# Antibody Fv variants against a Collinsella adhesin head protein

The target is the auto-transporter adhesin head GIN domain-containing protein from Collinsella.

Target sequence: MLEGTYAVSAQTPVGSKRGEVTFSHGANGALRAVLNVRGLNIALSSARAEGDFFELSGTISHVLMGKVPFTCTGSVEGDRLIATARSGSVSISLSGMRKELSGRTA

Starting Fv, numbered sequentially along each chain: VH: EVQLVQSGAEVKKPGSSVKVSCKASGYIFPDFDIHWVRQAPGQGLEWIGEIDPEYGTTKYNQKFKDRATLTVDKSTSTAYMELSSLRSEDTAVYYCARGVELFGILLLDVWGQGTLVTVSS VL: DIQMTQSPSSVSASVGDRVTITCKASQSINNYLAWYQQKPGKSPKLLIWKALGRRSGVPSRFSDSGSGTDFTLTISSLQPEDFATYFCQQYWNGQMTFGGGTKVEIK

All structures and binding outcomes here are computed predictions, and none has been checked by experiment.

## VH R98->F

Swapping VH R98->F leaves predicted binding on par with the starting design. At the base of CDR-H3, the arginine only grazes target V63, and phenylalanine finds no lasting partner. Nearby gains and losses may cancel: VH F32 picks up target L64, for example, while VH L107 and D109 let it go. The start remains the working design.

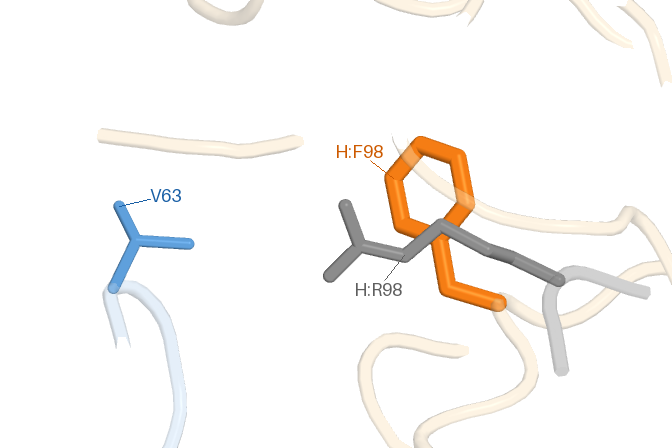
VH R98->F near target V63, with the old side chain in gray, the new one in orange and the target in blue. These views use one predicted model apiece and draw its polar contacts as dashes; the text follows the consensus of the predictions, so the two can differ.

## VH T57->E

Carrying VH T57->E, the binder forms a stronger modelled interaction than the working design. This CDR-H2 threonine has no stable contact, whereas the longer, negatively charged glutamate forms a salt bridge with R18 on a target strand. VH Y55 also settles against that arginine, and VL G94 gains a backbone hydrogen bond with target P13. The charge pair is the likeliest source of the gain, and the swap is kept.

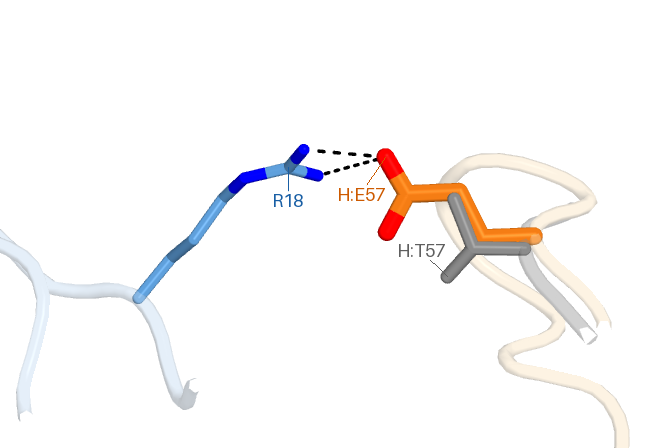
VH T57->E beside target R18, with the old binder overlaid on the new pose.

## VH E54->Y

The VH E54->Y mutant's predicted affinity is higher than the working design's. Both residues rest against target loop residue R38, and VL Y91 slips off target V14, so the contacts alone don't explain the gain. Possibly the aromatic ring gives arginine's flat, charged tip a better surface to lie on. This CDR-H2 swap is carried forward too.

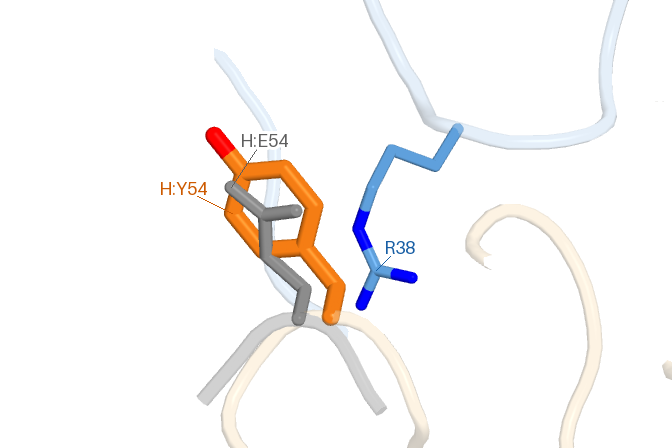
VH E54->Y beside target R38.

## VH L107->D

In terms of predicted binding, VH L107->D makes the binder far inferior to the working design. The CDR-H3 leucine nestles against target L64, which aspartate hardly reaches. VH F32, V100 and E101 also lose contacts along the target's H62 to L64 stretch. A charge probably sits badly against this greasy loop, and leucine stays.

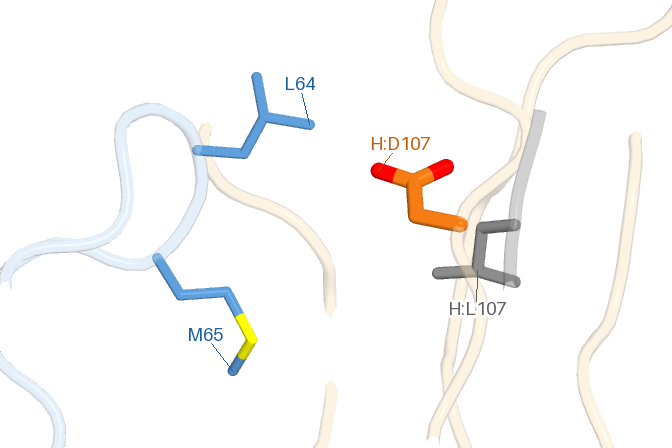
VH L107->D with target L64 and M65.

## VL Y91->F

With VL Y91->F, the modelled interaction roughly matches that of the working design. Tyrosine in this CDR-L3 position only brushes target V14, while phenylalanine packs against it. The hydroxyl appears dispensable, but the closer contact brings no clear benefit, so the swap is not kept.

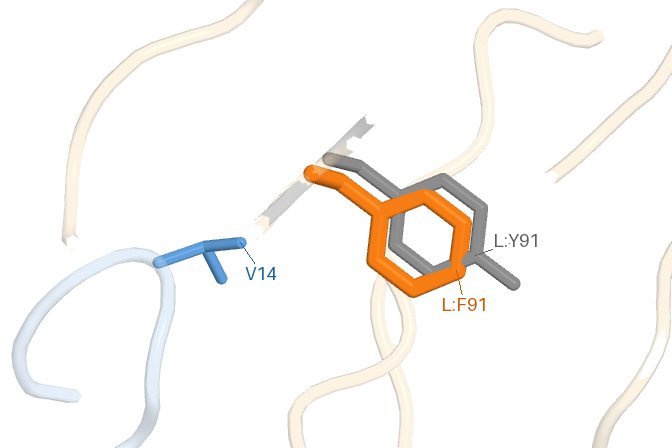
VL Y91->F beside target V14.

## VH L106->V

The VH L106->V mutant's expected affinity is about the same as the working design's. Either CDR-H3 side chain covers target V14, suggesting that a smaller aliphatic group is enough. VH E101 loses touch with target T12 and V14, while VH L107 gains target M65 and VL Y91 regains target V14. The working design is unchanged.

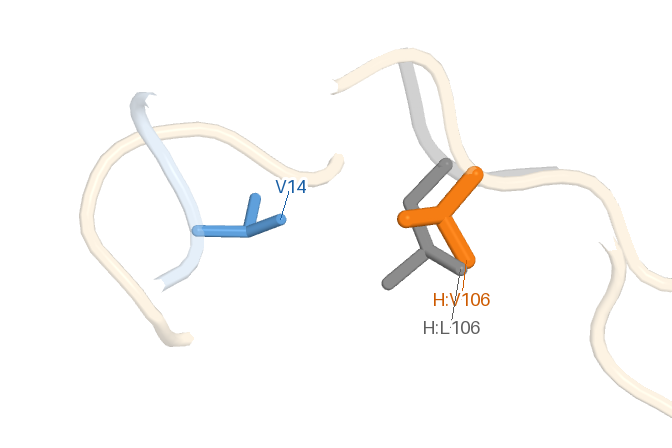
VH L106->V beside target V14.

## VH E101->L

VH E101->L is predicted to make the binder much worse than the working design. This CDR-H3 glutamate hydrogen-bonds to target T12, leans on target V14 and makes a backbone hydrogen bond to target H62. Leucine gives these up to lie against target K17, and the neighbouring VH V100 and L102 lose some packing. A new salt bridge between VH D33 and target R38 evidently cannot compensate, and the swap is dropped.

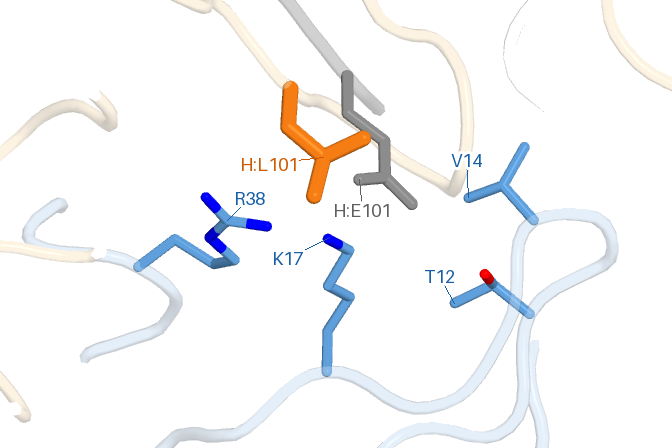
VH E101->L with target T12, V14, K17 and R38.

## VH E101->Y

Carrying VH E101->Y, the binder forms a far weaker computed interaction than the working design. Tyrosine keeps the backbone bond to target H62 and lies across target T12, V14 and K17, but the hydrogen bond to T12 is gone. As in the leucine mutant, VH K59 also loses its bond to the backbone of target V14. Together, these mutants suggest that packing cannot replace a carboxylate near the target's threonine and lysine. Glutamate stays.

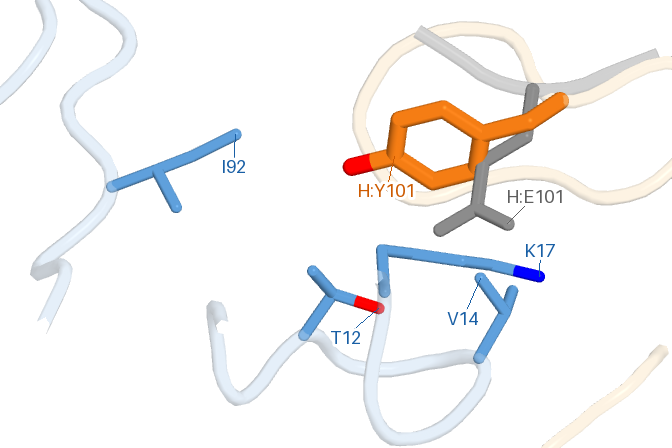
VH E101->Y with target T12, V14, K17 and I92.

## VL R55->Q

Predicted affinity is lower for the VL R55->Q mutant than for the working design. The CDR-L2 arginine reaches target L64, while the shorter glutamine holds no consistent contact. Hydrogen bonds from VH K59 and E101 to the target also disappear, so the cost may partly reflect a shift in the whole pose. Arginine is retained.

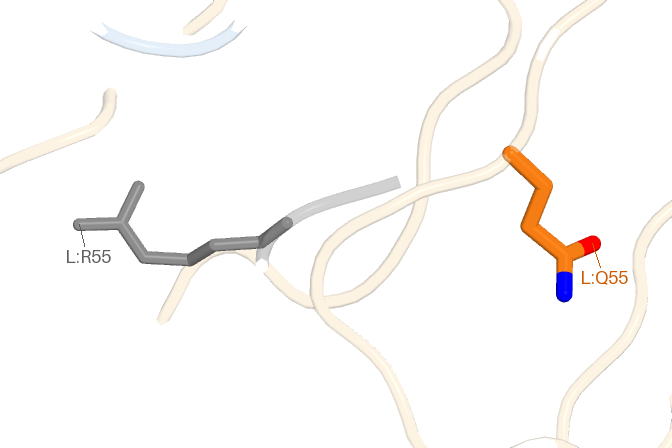
VL R55->Q, with the old binder overlaid on the new pose and no target residue near enough to draw.

## VH Y55->Q

For binding the target, VH Y55->Q is expected to be inferior to the working design. The CDR-H2 tyrosine lies against target R18, the salt-bridge partner of VH E57, and glutamine only skims it. A flexible amide probably supports the arginine less well than a broad ring, so the swap is set aside.

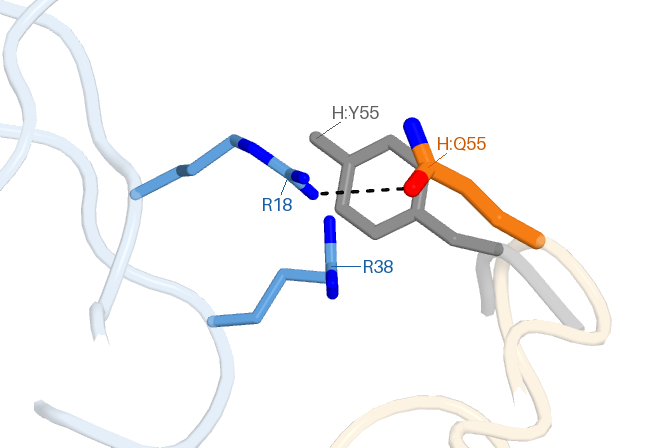
VH Y55->Q with target R18 and R38.

## VL N93->V

With VL N93->V, the predicted interaction is about as strong as the working design's. The asparagine's backbone hydrogen-bonds to that of target P13, whereas valine makes only glancing contact. VL G94 and Y32 lose their hold on the same proline. The contacts don't explain why these losses cost so little, and the swap is not adopted.

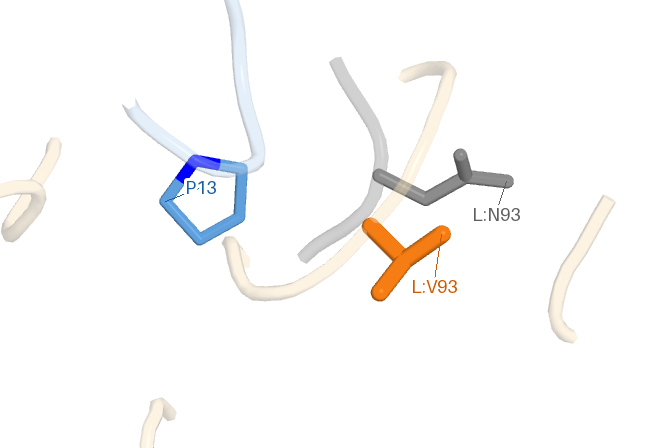
VL N93->V beside target P13.

## VH L106->W

The VH L106->W mutant has lower computed affinity than the working design. Tryptophan still meets target V14, but VH F32 leaves target G39, and VH E101 loses target T12 and V14. The valine mutant loses those same glutamate contacts without penalty, so the bulk of the indole is the more plausible problem. Leucine remains.

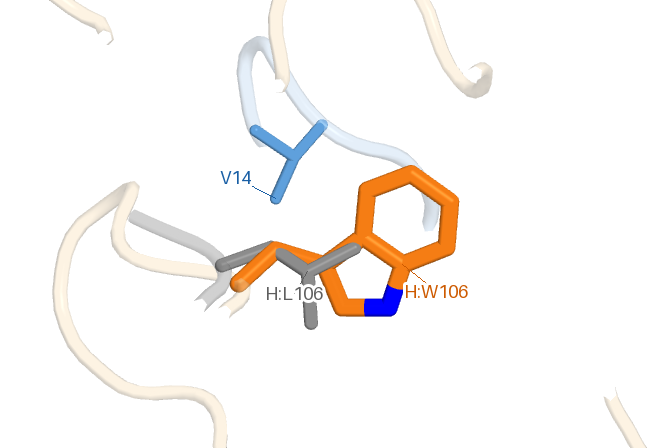
VH L106->W beside target V14.

## VH Y55->L

VH Y55->L makes for a poorer predicted binder than the working design. Like glutamine, leucine scarcely reaches target R18, and nothing else changes at the interface. Since polar and aliphatic replacements both fall short, tyrosine's reach and flat aromatic face are probably what count. It stays in place.

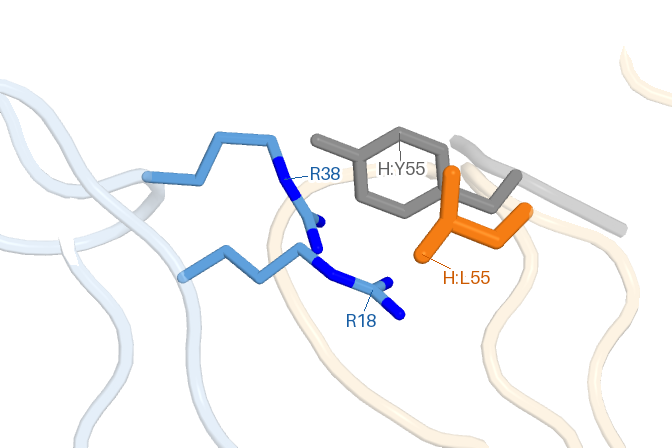
VH Y55->L with target R18 and R38.

## VH D52->Y

Carrying VH D52->Y, the binder has a much weaker modelled interaction than the working design. This CDR-H2 aspartate forms a salt bridge with target R38, which tyrosine replaces with packing alone. VH P30 loses its backbone bond to that arginine, VH D31 leaves target G39, and VH K59 releases target V14. Although a ring suits VH position 54, the arginine seems to need its countercharge here, and aspartate is retained.

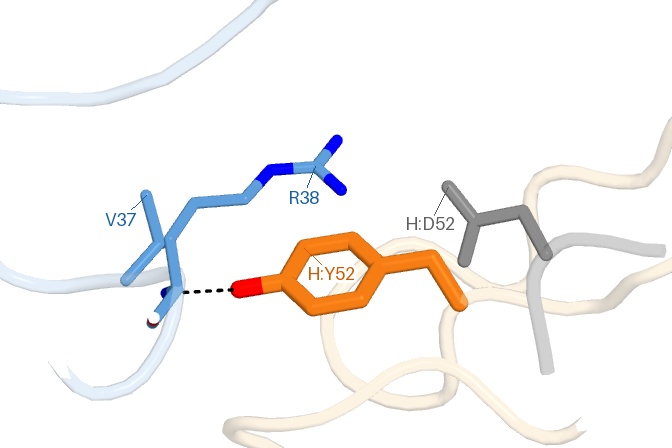
VH D52->Y with target V37 and R38.

## VL G94->L

The VL G94->L mutant's predicted affinity is higher than the working design's. Leucine preserves this CDR-L3 position's backbone hydrogen bond with target P13 and adds a side chain against target V14. That hydrophobic contact apparently outweighs the loss of VL Y32 and W92 packing against target P13, and of the VH K59 bond to target V14. The swap joins the working design.

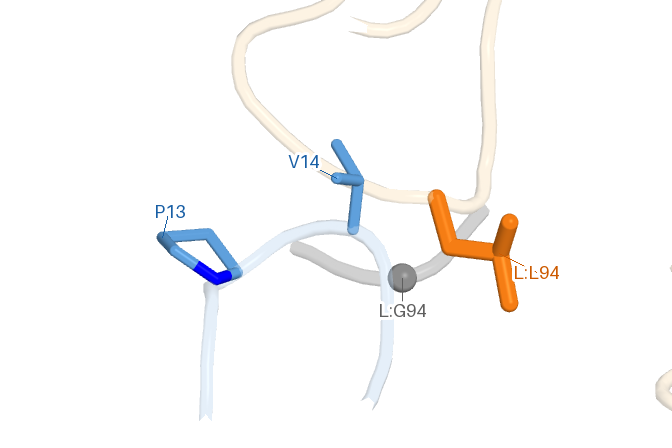
VL G94->L with target P13 and V14.

## VH L102->Q

In terms of predicted binding, VH L102->Q leaves the binder far inferior to the working design. This CDR-H3 leucine sits among target L40, I60, H62, M65 and V68, a mostly nonpolar pocket. Glutamine keeps only target L40 and H62, and the adjacent VH F103 loses target F70 and R86. A new hydrogen bond to the histidine is probably poor payment for the lost hydrophobic packing, and the swap is discarded.

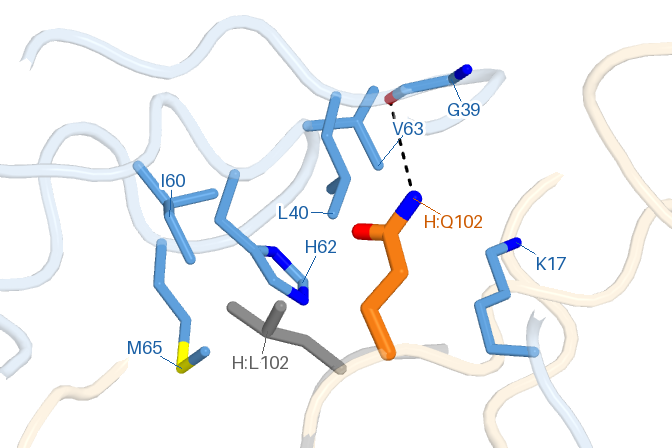
VH L102->Q among target residues including L40, I60, H62 and M65.

## The final design

The best design carries VH T57->E, VH E54->Y and VL G94->L. It is predicted to bind far better than the start, and its interface is modelled with confidence.

Final Fv: VH: EVQLVQSGAEVKKPGSSVKVSCKASGYIFPDFDIHWVRQAPGQGLEWIGEIDPYYGETKYNQKFKDRATLTVDKSTSTAYMELSSLRSEDTAVYYCARGVELFGILLLDVWGQGTLVTVSS VL: DIQMTQSPSSVSASVGDRVTITCKASQSINNYLAWYQQKPGKSPKLLIWKALGRRSGVPSRFSDSGSGTDFTLTISSLQPEDFATYFCQQYWNLQMTFGGGTKVEIK

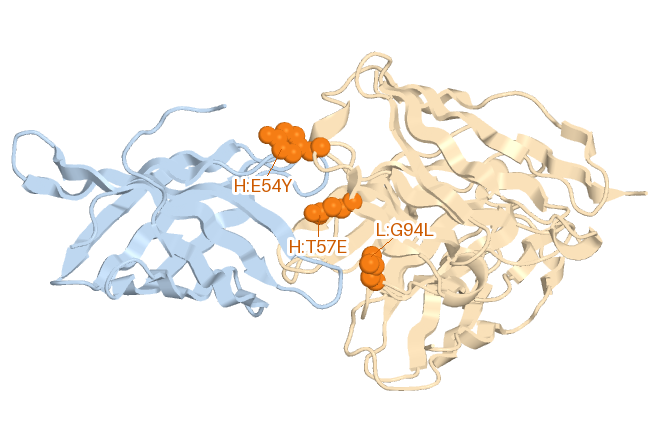
The final complex, with the target in pale blue, the binder in pale orange and side chains that differ from the start as orange spheres.

## What this target wants

The predictions favor a hydrophobic centre built on CDR-H3. VH L102 fills the pocket around target I60, VH F103 lies across the strand residues around target A85 and I92, and VH L107 joins VL L46 and W49 around target L64. Alongside them, VH position 101 does best as a glutamate bonding to target T12, and VL position 55 prefers arginine to glutamine.

The target's arginines each favor an acid paired with an aromatic ring from CDR-H2: VH D52 and Y54 for target R38, and VH E57 and Y55 for target R18. Target V14 suits moderately sized aliphatic partners, with leucine at VL position 94 and leucine or valine at VH position 106. VH position 98 and VL positions 91 and 93 tolerate the swaps tried.

The predictions argue against polar or charged groups at VH positions 102 and 107, trading the acids at VH positions 52 and 101 for packing, removing the ring at VH position 55, and crowding VH position 106 with tryptophan.